User: What chemical problem does an antibody Fv face at this site on SgcA, a putative bacterial phosphotransferase IIA component?
Target sequence: MINDIKWVQAQRKATDWRQAVEIATRPLVAYGAAQPCYVNGIIENTLNWGPYYLIAPGIALPHARPEQGANYNQVSITTLRTPVAFGNEECDPVWLLLCVSATDANAHILTIQRISQFIDSPQRLTAVGNASTDDALFALVSG
Starting Fv: VH: EVQLVESGGGLVQPGGSLRLSCAASEIKVGRYIMRWVRQAPGKGLEWVSDIRSMGSTYYADSVKGRFSISRDNSKNTMYLQMSDLRAEDTAVYYCARQKQLFPGVFDVWGQGTTVTVSS VL: DIQMTQSPASLSASVGDRVTISCQASQDIYVDVNWYQHKPGRAPKLLIFDATTLHTGVPSRFSGSGSGTHFTLTISSLQPEDIATYYCLQGLTIHSTFGGGTKVEIK

Structure prediction before any mutation:
């Protein structure tokens, strides 16, 4: 799922949900997994549909449709030093973002399944939240 | 198993009011986009209303101003308040839940509750 | 609003036949079309989403194709339990729109 530290961002600071999405998407854009417009697609979808990508308390999977700028399948992982609200009473505030670029619905489903297995361990989530550096976080997610 | 159960349908006179309920099990309605869809006798399916997870609401033109969608997260229930009912509102009303992570896709549906608007 | 035009309005076929139902969108909706099966007295059932992706538990005889403005639902070998009305639904915009439906019957 994540095989290179360039996809990993520990303890980043964001002031609101828009900045959190921008930060989480940045590695995908910087390394070509997504086009620059992909972040705008995520923001527009959020404004239109609400934060549909919040899957559990504190955890978001920001993503847009493939035609909104996905180049190849990749995930980035970002933890926030201070959790931010996305506007969902059941899942706010968000501290973990797994930003997804996927080129079709089947790739999305497979990626979501892997992420669901990853977050289904309270012990792993605690360790992820406590990782203070990109190196420490990468060690928990590489595999 | 995720289930949605509609209730509150019945016979009502034109101009009357009725409140439909959609109770959910095994999911939190506040985490999803929730939807009402109806089917009038002899007609196809028609979208009625959505409530987003953040609480914003959307309506078909045919019901705008007369219907109000809401939810109560503490009761895990979505509602459709119908006012100024007309004969053309006679239908089976279904509630549906958004497929997680796919905002325009609805994968779990209730069995429906019937509203009849008749003199 | 995006108009969804579905054809045919009804069809009759024999058990084992290949059945194809078409749906035309009034503008480009990429792959954001979903297909539903609806039987009277039953809940609508999601069959296909995002034009081609089979929903969990749906028999493999159902398939979808298309992108842009033209989409098809195919039943490769019609079974008696497939008697239903089939609807396409665009999922791209907030104001969702159904096609008019295709009633499938056994002759």
């Amino acid at each position: 799922m994540i095989n290179d530290i360039k996809w990993v961002q520990a303890q980043r600071k964001a002031t609101d949900w828009r900045q959190a999405v921008e930060i989480a998407t940045r590695p995908l854009v910087a390394y070509g997994a997504a086009q620059p417009c992909y972040v705008n697609g995520i923001i527009e979808n959020t404004l239109n549909w609400g934060p549909y990508y919040l899957i559990a308390p504190g955890i978001a999977l920001p993503h847009a449709r493939p035609e909104q700028g996905a180049n190849y399948n990749q995930v980035s992982i970002t933890t926030l030093r201070t959790p931010v609200a996305f506007g969902n009473e059941e899942c706010d505030p968000v501290w973990l973002l797994l930003c997804v670029s996927a080129t079709d619905a089947n790739a999305h489903i497979l990626t979501i399944q892997r992420i669901s297995q990853f977050i289904d361990s309270p012990q792993r989530l605690t360790a992820v939240g406590n990782a203070s550096t990109d190196d420490a976080l990468f060690a928990l997610v590489s595999g | 198993e995720v289930q949605l159960v509609e209730s509150g349908g019945g016979l009502v006179q034109p101009g009357g009011s009725l409140r439909l309920s959609c109770a959910a099990s095994e999911i939190k309605v506040g985490r999803y986009i929730m939807r009402w869809v109806r089917q009038a006798p002899g007609k196809g399916l028609e979208w009625v209303s959505d409530i987003r997870s953040m609480g914003s609401t959307y309506y078909a033109d045919s019901v705008k101003g007369r219907f109000s969608i809401s939810r109560d997260n503490s009761k895990n229930t979505m509602y459709l308040q119908m006012s100024d009912l007309r004969a053309e509102d006679t239908a089976v009303y279904y509630c549906a839940r958004q497929k997680q992570l796919f905002p325009g896709v609805f994968d779990v549906w209730g069995q429906g509750t019937t509203v009849t608007v008749s003199s | 609003d995006i108009q969804m035009t579905q054809s045919p309005a009804s069809l009759s076929a024999s058990v084992g036949d290949r059945v194809t139902i078409s749906c035309q969108a009034s503008q480009d909706i990429y792959v954001d079309v979903n297909w539903y099966q609806h039987k009277p007295g039953r809940a609508p059932k999601l069959l296909i989403f995002d034009a081609t992706t089979l929903h969990t538990g749906v028999p493999s005889r159902f398939s979808g194709s298309g992108s842009g403005t033209h989409f098809t639902l195919t039943i490769s070998s019609l079974q008696p339990e497939d008697i239903a009305t089939y609807y396409c639904l665009q999922g791209l915009t907030i104001h969702s729109t159904f096609g008019g439906g295709t009633k499938v019957e056994i002759k």

Model: It must cover greasy side chains while accommodating the charges beside them. The target presents W49, Y52, I55 and I109 alongside an acidic loop bearing E89 and E90, and the oppositely charged R65 and E67. All structures and binding outcomes here come from computationally modelled interfaces, not measurements.

HC and LC mark the binder's heavy and light chains, each numbered sequentially; residues without a prefix are the target's. Each trial is compared with the template, the best design so far.

User: LC Y30 in CDR-L1 rests against E67. If we make LC Y30F, do we lose affinity?

Model: No, predicted affinity is kept. Phenylalanine meets E67 too, suggesting that the hydroxyl adds little. The template is unchanged.

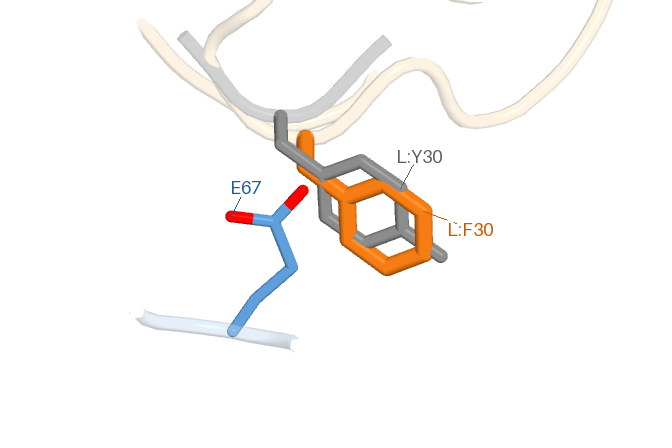
LC Y30F beside E67, with the old side chain gray, the new one orange and target residues blue. Dashes in these pictures mark polar contacts in a single prediction; the text counts only contacts that most of the models share.

User: HC G104 in CDR-H3 grazes W49, while LC D32 in CDR-L1 forms a salt bridge with R65 but sits near the like-charged E67. Would dropping HC G104Y + LC D32F from the panel mean missing a better binder?

Model: No, drop it; predicted binding declines sharply. HC Y104 packs against and hydrogen-bonds to W49, and LC F32 lies against R65 and E67, but LC Y30 loses E67. The new contacts don't explain the decline. Crowding where glycine sat is possible, though neither substitution is tested alone.

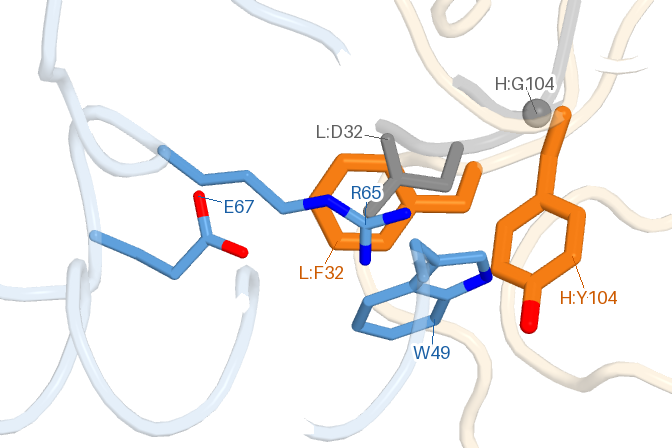
LC D32F and HC G104Y with W49, R65 and E67.

User: HC M54 in CDR-H2 lies against G50 and P51. Does the HC M54D variant show enhanced affinity over the template?

Model: Yes, enhanced in the prediction. Aspartate keeps only the P51 contact, but framework residue HC N73 gains a hydrogen bond to E90 and HC F102 reaches A105. A shorter, polar side chain may let the Fv settle more closely. This becomes the template.

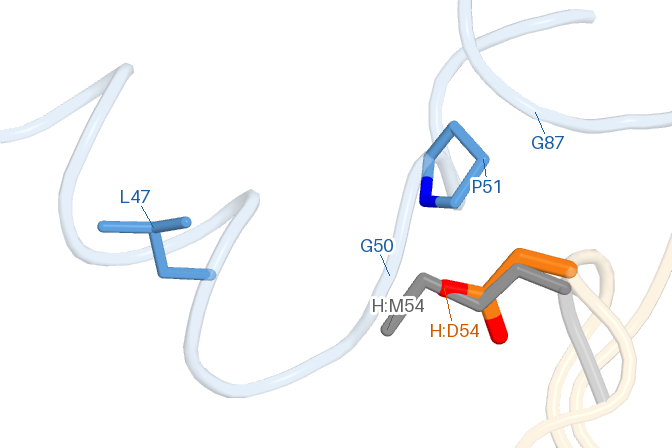
HC M54D with L47, G50, P51 and G87.

User: LC L92 in CDR-L3 only brushes W49 and R65. Predict the consequence of LC L92Y for target engagement.

Model: Probably no change in engagement. Tyrosine stays just as peripheral, so its ring seems to find nothing to cover. Leucine remains.

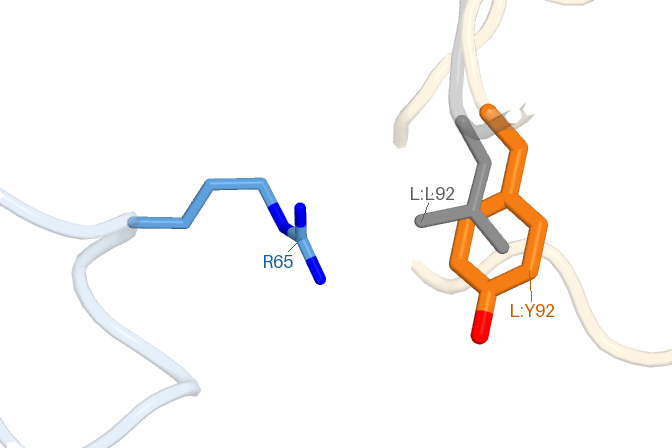
LC L92Y near R65.

User: HC R52 in CDR-H2 hydrogen-bonds to the N48 backbone and leans on W49, which LC I94 in CDR-L3 also touches. Up, down or flat: binding after HC R52W + LC I94F?

Model: Down, and far down, in the model. HC W52 spreads over N48, W49 and G50 without that hydrogen bond, and LC F94 still meets W49. Contacts appear at N88 and E90, but HC D54 loses P51 and HC F102 loses A105. Two added aromatics around W49 may shift the fit, so both are discarded.

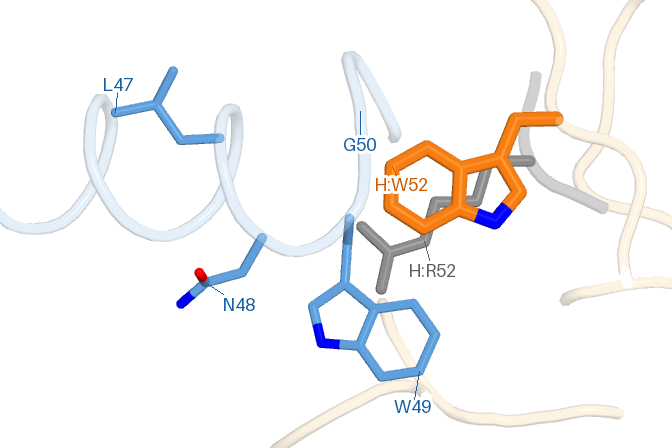
HC R52W with L47, N48, W49 and G50.

User: HC R31 in CDR-H1 lies against E90 and C91, and LC D50 in CDR-L2 skims A105. If we make HC R31W + LC D50L, does affinity suffer?

Model: No, it is expected to hold. Tryptophan keeps those neighbours, adds I55, A56 and P57, and hydrogen-bonds to E90, while LC L50 stays marginal. HC N73 loses its own bond to E90, perhaps offsetting the gains. Neither substitution is adopted.

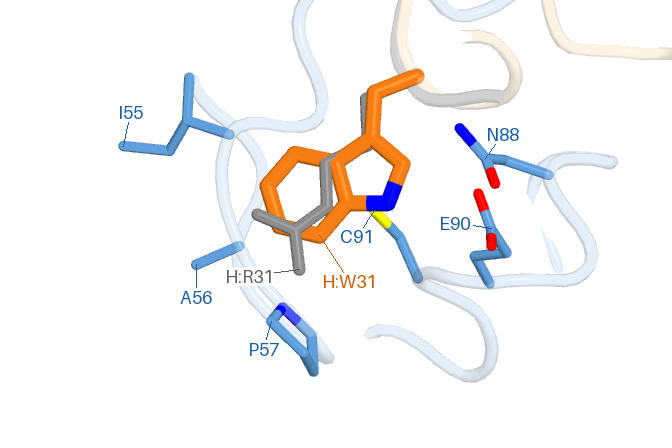
HC R31W with I55, A56, P57, N88, E90 and C91.

User: HC R52 holds the N48 backbone and W49, and HC F102 in CDR-H3 covers A105, H108 and I109. I'm tempted to skip HC R52N + HC F102I. Would I miss a better binder?

Model: No, skip it; modelled binding falls steeply. Asparagine finds the W49 backbone, but isoleucine makes no lasting contact, and HC Q100 and HC L101 slip off I55 and L61, respectively. Losing the ring against that helix is a plausible cause, though the pair isn't separated.

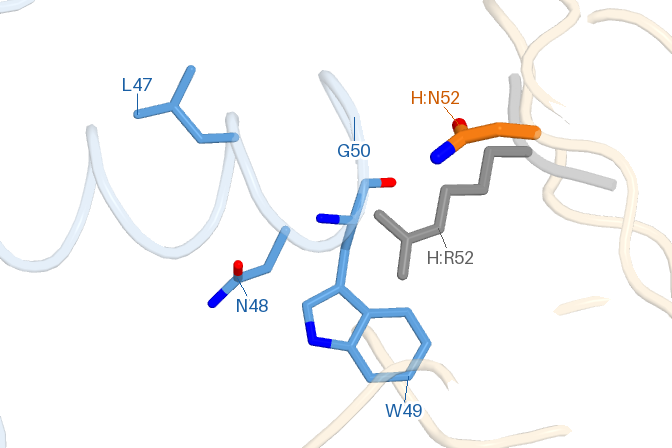
HC R52N with L47, N48, W49 and G50.

User: HC G30 in CDR-H1 now only grazes N88 and E90, as HC Q98 in CDR-H3 does Y52. Does HC G30R + HC Q98S enhance affinity over the template?

Model: No, computed affinity is comparable. HC R30 bonds to N88 through its backbone and joins HC K28 and HC R31 in salt bridges to E90, while HC S98 makes no steady contact. However, HC N73 loses its hydrogen bonds to E89 and E90, so the acidic loop may simply trade partners. The template stands.

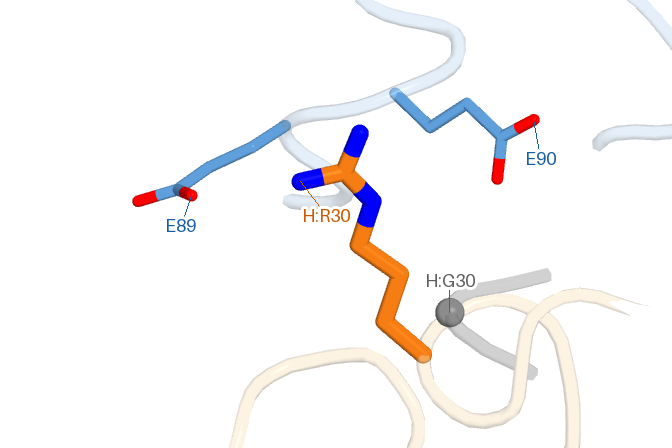
HC G30R with E89 and E90.

User: HC R31 sits against E90 and C91, and LC Y30 against E67. What would HC R31E + LC Y30Q do to target engagement?

Model: Probably much weaker engagement. HC E31 puts a negative charge beside E90, and LC Q30 scarcely reaches E67. Repulsion and the missing ring could both contribute, which fits the earlier tolerance of tryptophan and phenylalanine at these respective positions. Neither is kept.

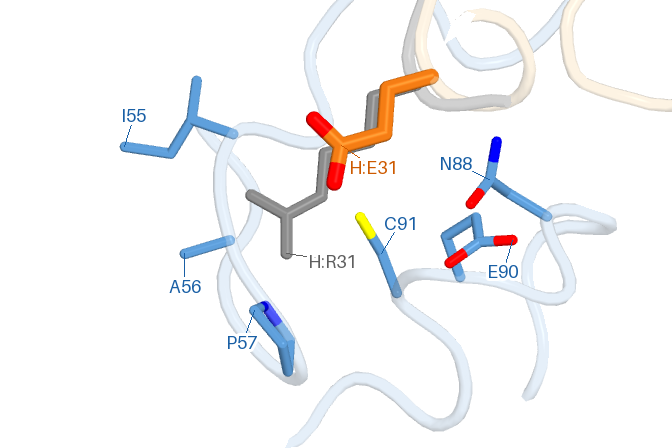
HC R31E with I55, A56, P57, N88, E90 and C91.

User: In CDR-H3, HC L101 nestles among Y53, I55, L61, H63 and I112, with a backbone hydrogen bond to H63, and HC P103 rests on W49 and Y52. Up, down or flat after HC L101G + HC P103G?

Model: Down, by prediction. HC G101 makes backbone hydrogen bonds to H63 and H108 but leaves the hydrophobic pocket unfilled, and HC G103 hardly touches the aromatics. Lost packing and a floppier loop likely outweigh new contacts along the acidic loop. Leucine and proline stay.

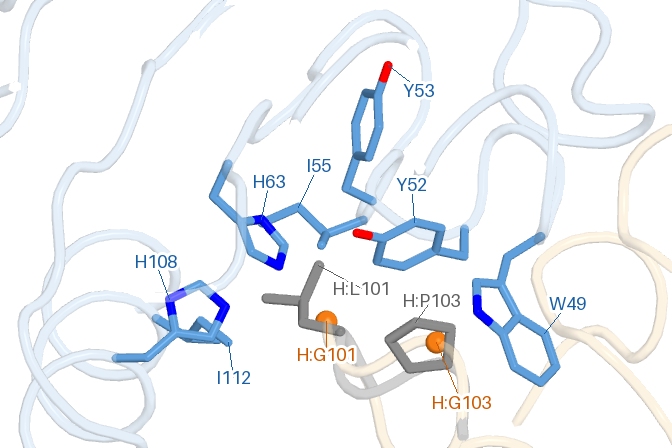
HC L101G and HC P103G with W49, Y52, Y53, I55, H63, H108 and I112.

User: HC K28 in CDR-H1 barely reaches E90, while HC R52 engages W49 and the N48 backbone. If we make HC K28R + HC R52T, do we lose affinity?

Model: No, we are predicted to gain it. HC R28 forms a salt bridge with E90, although HC N73 loses its hydrogen bond there. Threonine keeps the W49 contact without the N48 bond, which therefore looks dispensable. Arginine's reach may help at HC position 28, but the credit belongs to the pair, and both enter the template.

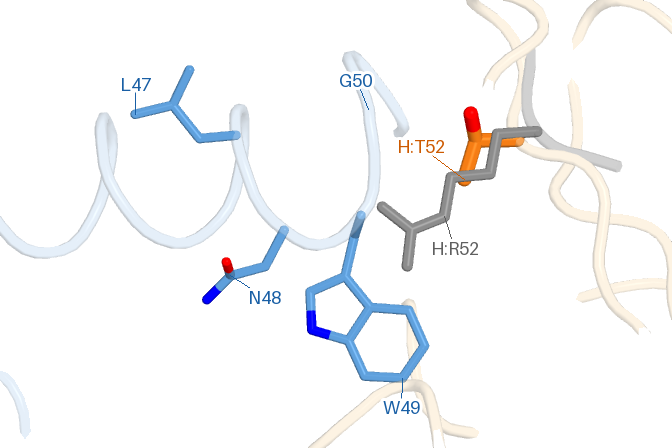
HC R52T with L47, N48, W49 and G50.

User: HC T52 touches W49, and LC D32 still pairs with R65 close to E67. Would leaving out HC T52L + LC D32Y mean missing a better binder?

Model: Yes, keep it; it is predicted to bind better. Leucine stays against W49, while LC Y32 packs on R65 and E67 and hydrogen-bonds to the latter. The backbones of HC P103, LC G91 and LC L92 now bond to R65. Tyrosine may help by replacing repulsion from E67 with a bond that phenylalanine cannot make, though its effect isn't isolated. Both are carried forward.

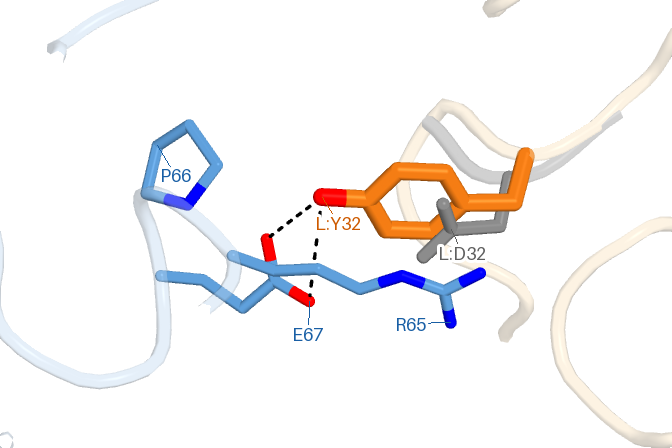
LC D32Y with R65, P66 and E67.

User: LC G91 in CDR-L3 bonds to R65 through its backbone. Does the LC G91S variant have higher affinity than the template?

Model: No, it looks comparable in the model. Serine merely brushes W49, and the backbone bonds to R65 vanish here and at HC P103 and LC L92. That suggests they contribute little overall. Glycine is retained.

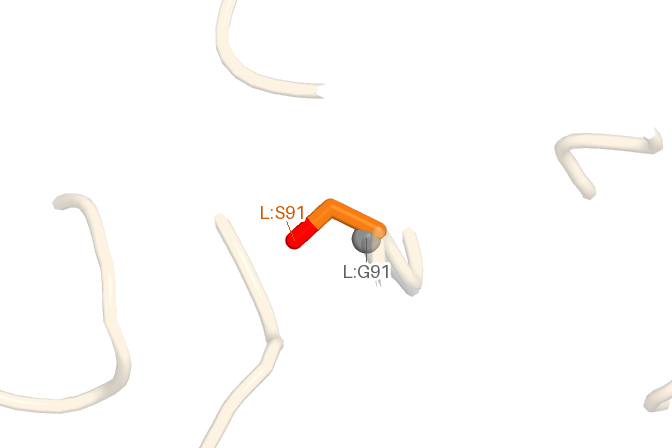
LC G91S, with no target residue close enough to be drawn.

User: HC R28 forms a salt bridge with E90, and HC P103 rests on W49 and Y52 while its backbone bonds to R65. Predict engagement after HC R28H + HC P103F.

Model: Probably weaker. Histidine hardly reaches E90, and phenylalanine touches N45, W49, Y52 and R65 but lacks the backbone bond. The lost salt bridge, the loss of proline's rigidity, or both may be responsible. The template is unchanged.

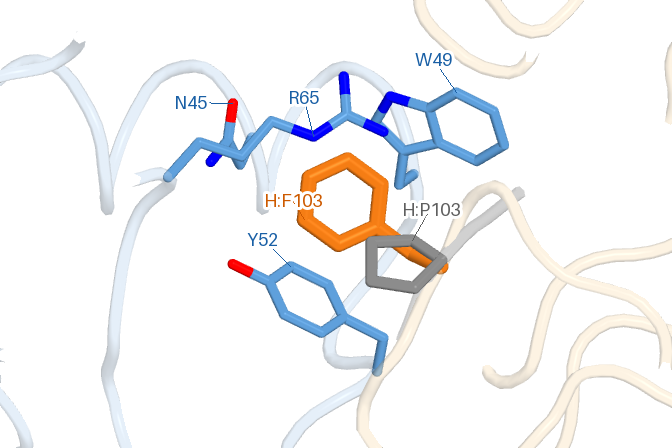
HC P103F with N45, W49, Y52 and R65.

User: Which design comes out best, and what does this target want from a binder?

Model: The best carries HC K28R + HC R52L + HC M54D + LC D32Y. It is predicted to bind far better than the starting Fv, with a confidently modelled interface.
Final Fv: VH: EVQLVESGGGLVQPGGSLRLSCAASEIRVGRYIMRWVRQAPGKGLEWVSDILSDGSTYYADSVKGRFSISRDNSKNTMYLQMSDLRAEDTAVYYCARQKQLFPGVFDVWGQGTTVTVSS VL: DIQMTQSPASLSASVGDRVTISCQASQDIYVYVNWYQHKPGRAPKLLIFDATTLHTGVPSRFSGSGSGTHFTLTISSLQPEDIATYYCLQGLTIHSTFGGGTKVEIK

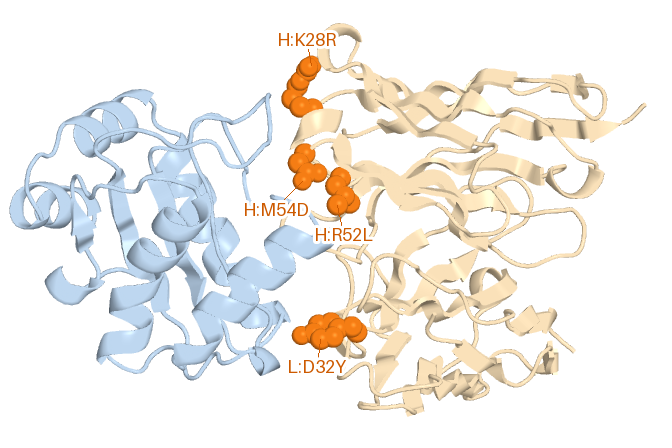
The final complex, with the target pale blue, the binder pale orange and side chains that differ from the start as orange spheres.

The predictions favor a hydrophobic CDR-H3 core: leucine at HC 101 in the pocket around I55 and L61, phenylalanine at HC 102 against the I109 helix, and proline at HC 103 on W49 and Y52. Nearby, they favor leucine or threonine at HC 52 against W49 and a short aspartate at HC 54 beside P51. At the charged edges, they favor arginine at HC 28 for E90, tyrosine at LC 32 across R65 and E67, and an aromatic ring at LC 30.

They disfavor stripping the CDR-H3 side chains, crowding W49 with extra aromatics, and placing an acid at HC 31 beside E90. Most of these preferences rest on paired substitutions, so individual roles remain inferences, and added contacts alone do not reliably improve predicted binding.